Biochemist: The target is an acyl carrier protein from Massilia, or possibly one domain of it, and the binder is a nanobody.

Target sequence: MSIDTFIGHFAEALETGAGALTPQTVFKDLDNWDSLAALSVIAMIDEHYGASIGGADLEKARSLQDLHELVAQRRA

Starting nanobody: QVQLQESGGGLVQAGGSLRLSCAVSGISVSSTYFYWYRQAPGKQRELVAIILLSGRELYADSAKGRFTISRDNTKNTVYLQMDNLKPEDTAVYYCNARRRGSSYWGQGTQVTVSS

Where is the site?

Structural biologist: Mainly on a helix, where the target's hydrophobic Leu39, Ile42 and Ala43 lie beside acidic Asp46 and Glu47, and on the following loop. Numbering is sequential along each chain, not by an antibody scheme. All structures and binding effects here are predictions and may be mistaken.

Biochemist: How does Tyr33Arg, in the binder's CDR1, look for binding?

Structural biologist: Poor; predicted binding deteriorates. Tyr33 hydrogen-bonds to the target's Asp46 and rests against Asp46 and Glu47. Arginine's charge might suit those acids, but no reliable pose emerges, suggesting the ring matters.

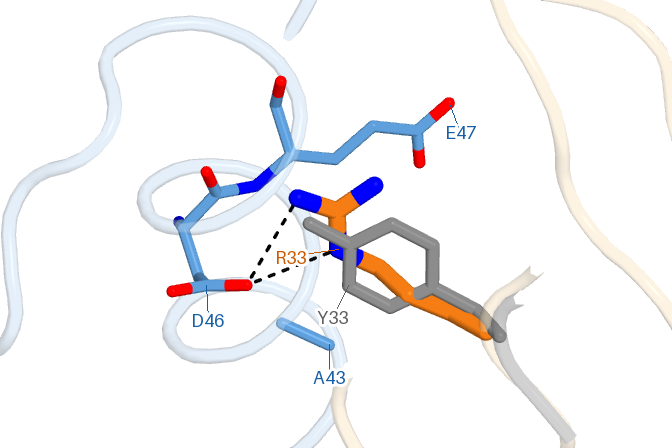
Tyr33Arg by the target's Ala43, Asp46 and Glu47, with the old side chain gray, the new orange and target residues blue. Each close-up shows one of several predicted models, with close polar atoms joined by dashes; the text counts only contacts that most of the models share.

Biochemist: Quick check on Tyr33Phe: gain, loss, or wash?

Structural biologist: A predicted loss. Phenylalanine keeps the ring but lacks the hydroxyl, and the pose becomes uncertain. Hydrogen bonding to the target's Asp46 probably matters too.

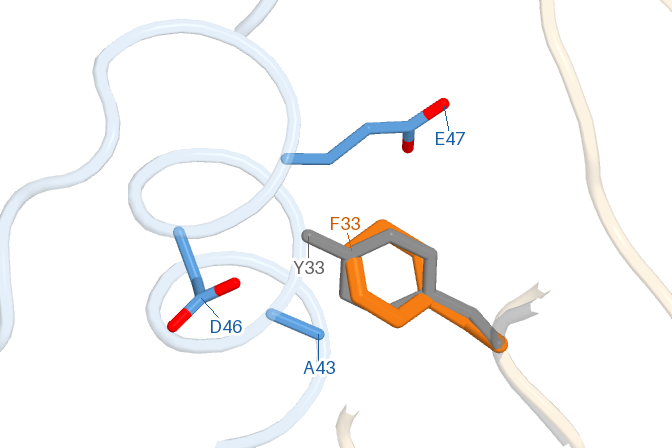
Tyr33Phe, overlaid on the earlier pose, by the target's Asp46 and Glu47.

Biochemist: True or false: Ile50Lys, in CDR2, would boost affinity.

Structural biologist: False; predicted affinity drops sharply. Ile50 sits against the target's Leu39 and Ala43, while lysine yields no dependable pose. Burying a charge on that hydrophobic patch is probably costly.

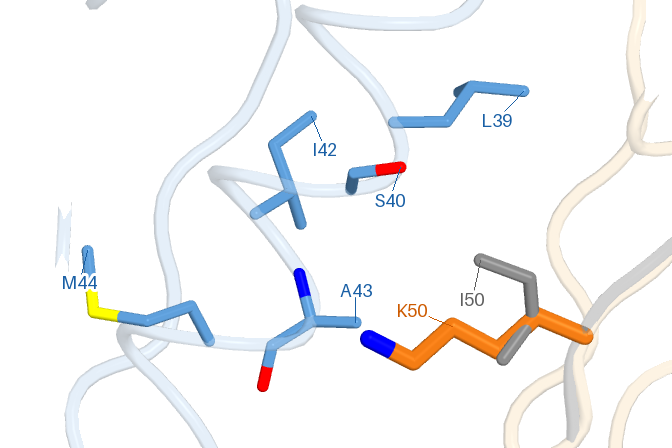
Lys50 replacing Ile50, overlaid on the earlier pose, by the target's Leu39, Ile42 and Ala43.

Biochemist: Say whether Leu53Val hurts or helps.

Structural biologist: It helps predicted binding and becomes the reference. Neither side chain at this CDR2 position steadily contacts the target, but the binder's Arg98 gains a salt bridge to the target's Glu12. The effect may be indirect.

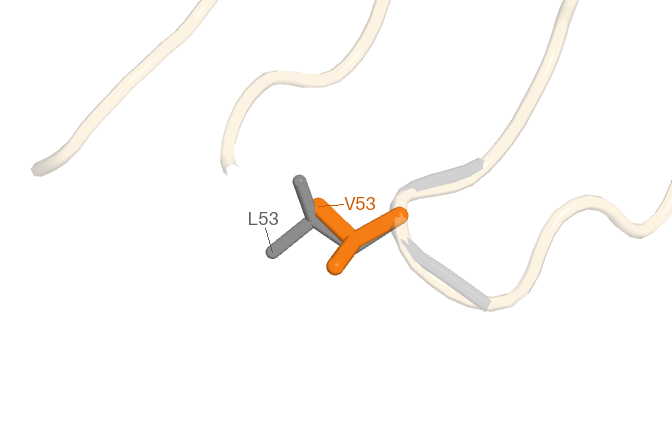
Leu53Val, with no target residue close enough to draw.

Biochemist: Could Arg99Ile, in CDR3, cost the binder some grip?

Structural biologist: Yes, the modelled grip loosens greatly. Arg99 has no lasting target contact, yet with isoleucine the pose is unreliable. The contacts don't explain it.

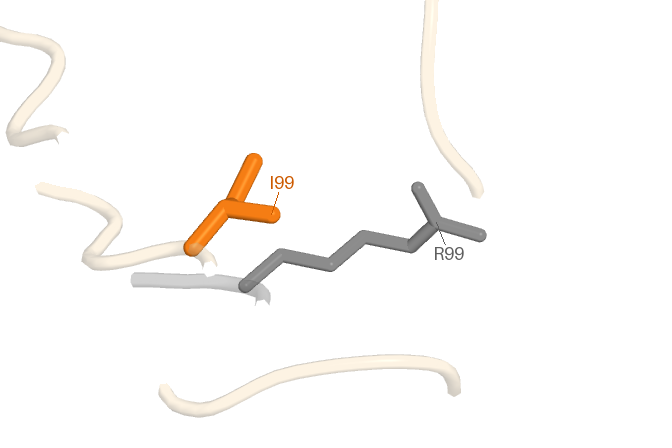
Arg99Ile, overlaid on the earlier pose, with no target residue in drawing range.

Biochemist: How does Ser103Ala look?

Structural biologist: Very poor; predicted binding falls steeply. Ser103, also in CDR3, has no steady hold on the target, so it is unclear why alanine leaves the pose in doubt.

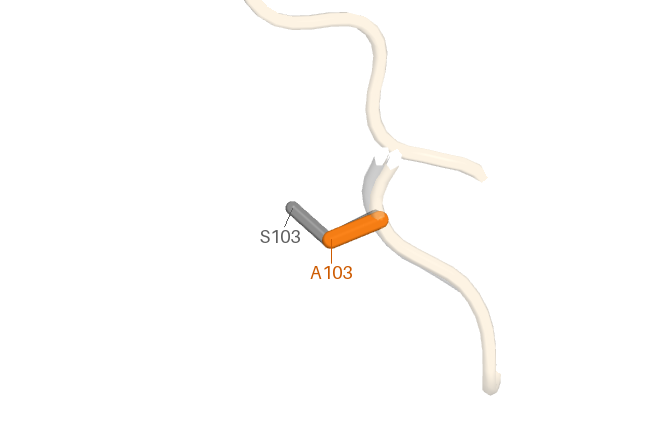
Ser103Ala, overlaid on the earlier pose, with no target residue nearby.

Biochemist: And Thr32Ser/Arg99Ile/Ser103Ala: gain, loss, or wash?

Structural biologist: A predicted gain, and all three enter the reference. Ile99 grazes the target's Glu47, while positions 32 and 103 still make no steady contact. Two of these substitutions were damaging alone, so context apparently matters. Thr32Ser has no round of its own, and we can't assign individual credit.

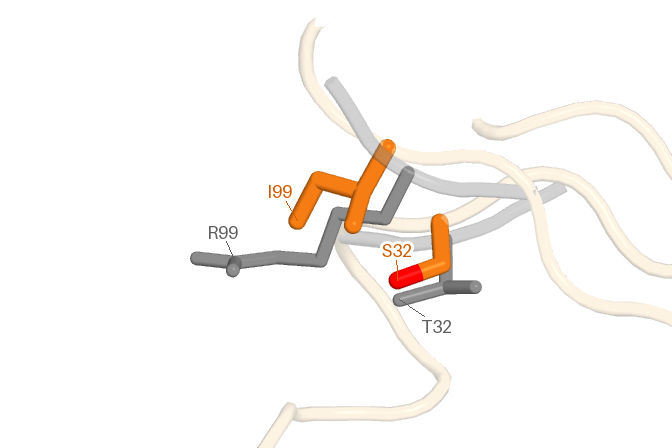
Arg99Ile and Thr32Ser, with no target residue close enough to draw.

Biochemist: True or false: on this reference, Tyr33Arg would boost affinity.

Structural biologist: False; computed affinity plunges. Tyr33 now hydrogen-bonds to both the backbone and side chain of the target's Asp46. Arginine again gives no trustworthy pose, so opposite charge seems no replacement for that fit.

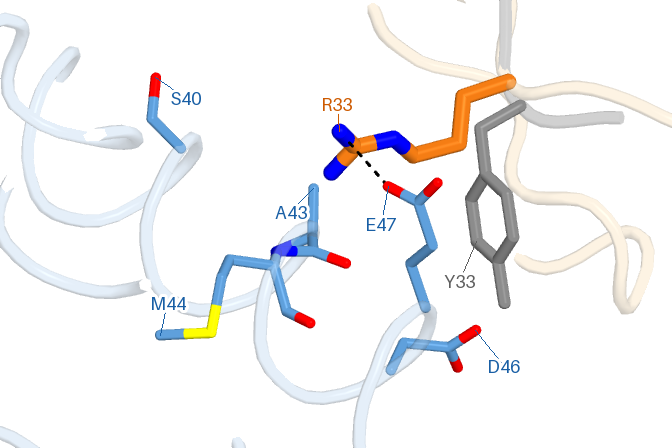
Tyr33Arg by the target's Ala43, Asp46 and Glu47.

Biochemist: Does Arg98Asp hurt or help?

Structural biologist: It hurts predicted binding badly. In the reference, Arg98 reaches from CDR3 to form salt bridges with the target's Glu12 and Glu47. Aspartate probably turns attraction into repulsion, and no convincing pose remains.

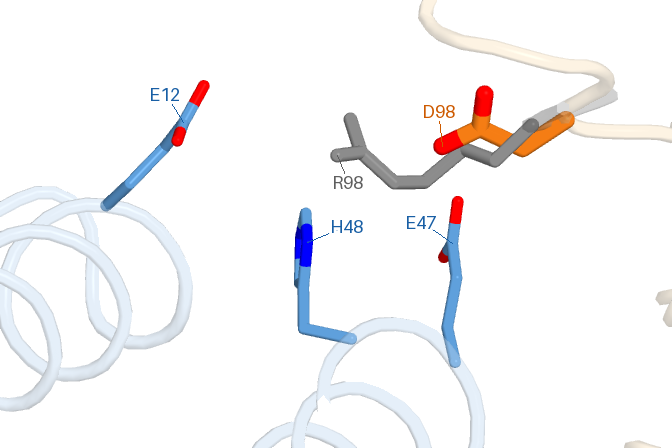
Arg98Asp by the target's Glu12, Glu47 and His48.

Biochemist: Could Gly101Tyr weaken the grip?

Structural biologist: Yes, severely, in the prediction. Gly101 brushes the target's Glu47, whereas tyrosine finds no steady contact. CDR3 may need glycine's small size or backbone freedom here.

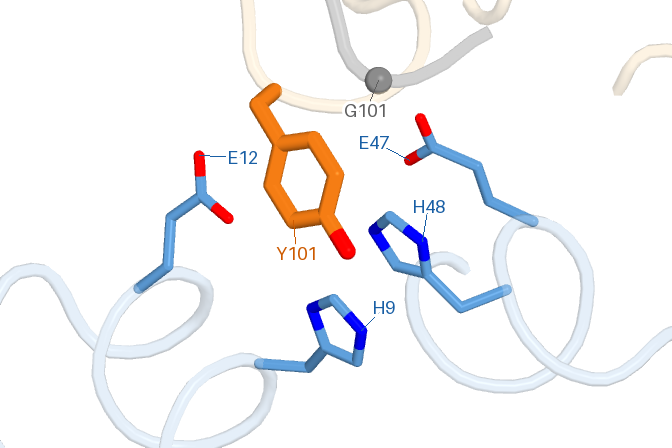
Gly101Tyr by the target's His9, Glu12, Glu47 and His48.

Biochemist: How does Tyr33His look?

Structural biologist: Very poor; expected binding is far weaker, and the pose is uncertain. Histidine is aromatic and can hydrogen-bond, but it may be too short to reproduce tyrosine's bonds to the target's Asp46.

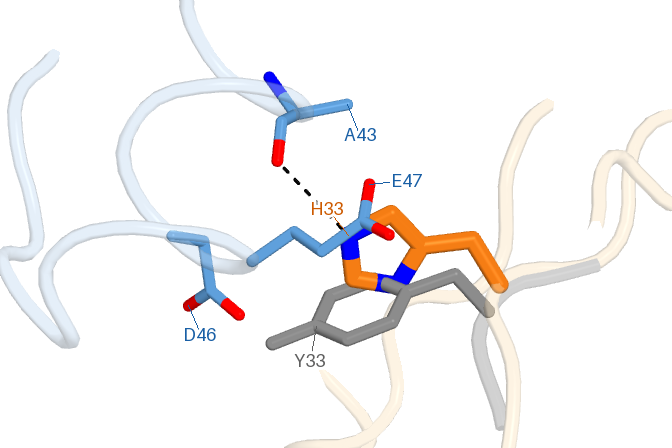
Tyr33His by the target's Ala43, Asp46 and Glu47.

Biochemist: Phe34Leu: gain, loss, or wash?

Structural biologist: A predicted gain, carried forward as the reference. Neither residue steadily touches the target. Leucine might adjust how the binder's neighboring Tyr33 and Tyr35 are presented, but the contacts offer no explanation.

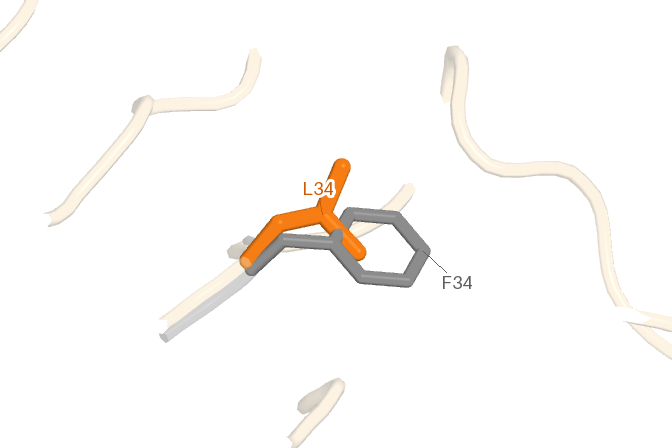
Phe34Leu, with no target residue in drawing range.

Biochemist: True or false: Tyr35Asp would raise affinity.

Structural biologist: False; predicted affinity falls a long way. Tyr35 covers the target's Ala43. Aspartate gives no reliable pose, plausibly because it removes that broad surface and brings negative charge to an acidic target.

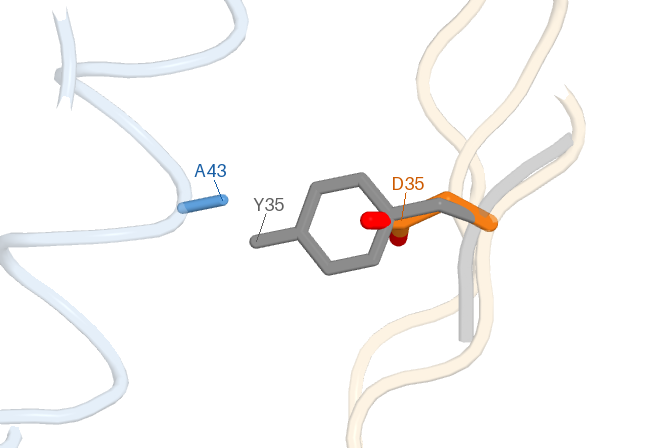
Tyr35Asp, overlaid on the earlier pose, by the target's Ala43.

Biochemist: Say whether Tyr33Ile hurts or helps.

Structural biologist: It hurts greatly, as modelled. Isoleucine still leans on the target's Glu47 but loses the packing and hydrogen bonds with Asp46. A new backbone hydrogen bond from the binder's Gly101 to Glu47 apparently can't compensate.

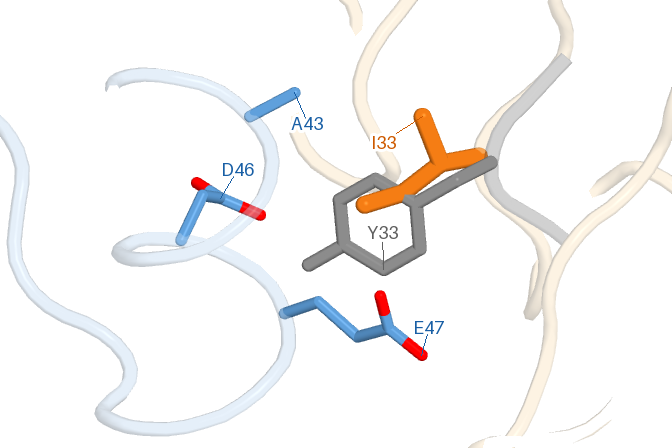
Tyr33Ile by the target's Ala43, Asp46 and Glu47.

Biochemist: Could Tyr33Asp/Leu52Ile/Arg56Met cost some grip?

Structural biologist: Yes, the predicted grip is far looser, with no settled pose. Besides Tyr33's contacts, this puts at risk Leu52's packing against the target's Ala43 and Asp46, and Arg56's hydrogen bonds to the target's Ser52 and Ile53 backbone. Aspartate could repel Asp46, and methionine lacks arginine's hydrogen-bond donors, but the blame can't be divided.

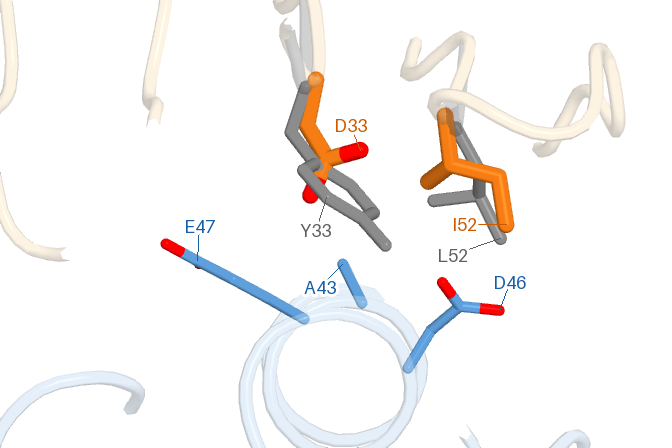
Tyr33Asp and Leu52Ile, overlaid on the earlier pose, by the target's Ala43, Asp46 and Glu47.

Biochemist: How does Ile50Met/Leu58Trp/Tyr59Val look?

Structural biologist: Very poor; computed binding deteriorates steeply. In the reference, Ile50 meets the target's Leu39 and Ala43, Leu58 meets Ile42, and Tyr59 skims Leu39. The replacements are hydrophobic, yet the pose is doubtful. Shape may be the problem, though no substitution is isolated.

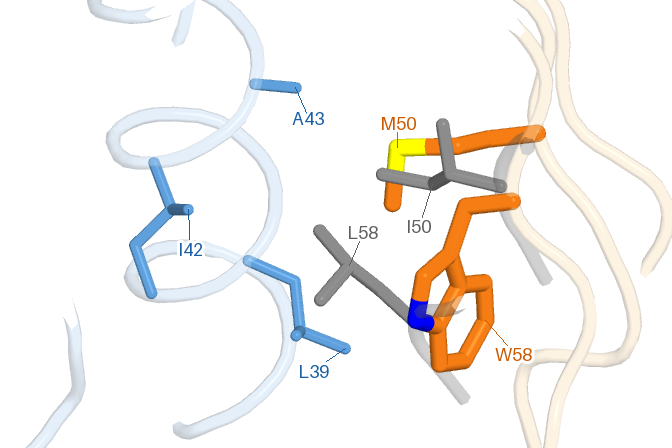
Ile50Met and Leu58Trp by the target's Leu39, Ile42 and Ala43.

Biochemist: Quick check on Leu58Ile: gain, loss, or wash?

Structural biologist: A large predicted loss, with no dependable pose. Isoleucine matches leucine in size but branches nearer the backbone, which may spoil the fit against the target's Ile42.

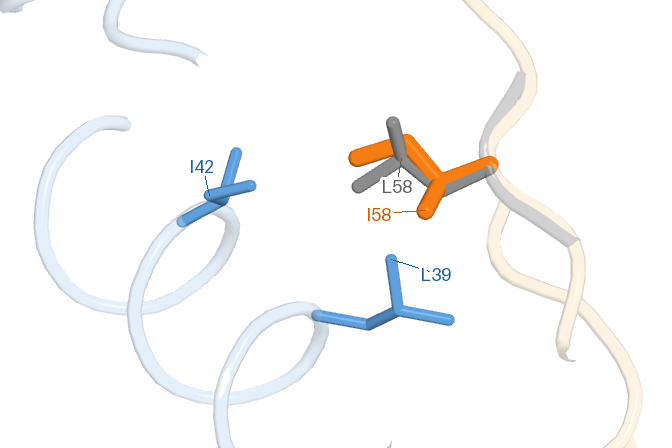
Leu58Ile, overlaid on the earlier pose, by the target's Leu39 and Ile42.

Biochemist: Which design comes out best overall?

Structural biologist: The one carrying Thr32Ser/Phe34Leu/Leu53Val/Arg99Ile/Ser103Ala. Its predicted binding is far better than the starting design's, though confidence in the interface is only moderate.

Its sequence: QVQLQESGGGLVQAGGSLRLSCAVSGISVSSSYLYWYRQAPGKQRELVAIILVSGRELYADSAKGRFTISRDNTKNTVYLQMDNLKPEDTAVYYCNARIRGSAYWGQGTQVTVSS

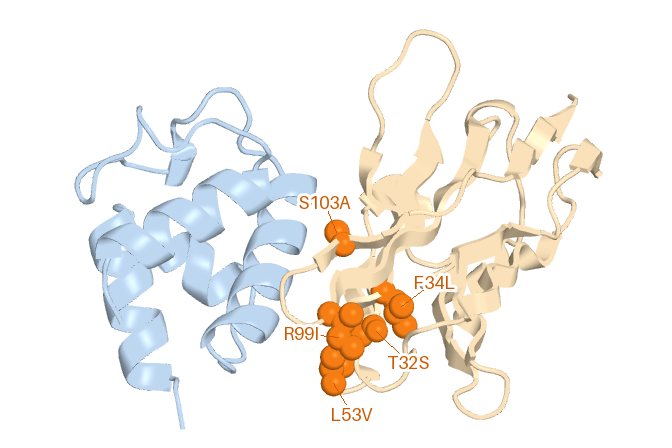
The final complex, target pale blue and binder pale orange, with side chains that differ from the start as orange spheres.

Biochemist: So what does this target want from a binder?

Structural biologist: The predictions favor closely fitting hydrophobic side chains over the target's Leu39, Ile42 and Ala43, supplied by the binder's Tyr35, Leu47, Ile50, Leu52 and Leu58. At the target's Asp46 they favor tyrosine at binder position 33, combining a ring with a hydroxyl. The binder's Arg98 offers positive charge to the target's Glu12 and Glu47, and its Arg56 hydrogen-bonds to the target's loop. Leu47, Leu52 and Arg56 are never varied alone, so their roles rest on the modelled contacts.

The improvements come from positions with little or no direct contact, while the main contact residues are kept. The predictions argue against replacing the binder's Tyr33, putting charge on the hydrophobic patch, facing the target's glutamates with an acid, adding bulk at the binder's Gly101, or treating leucine and isoleucine as interchangeable at its position 58.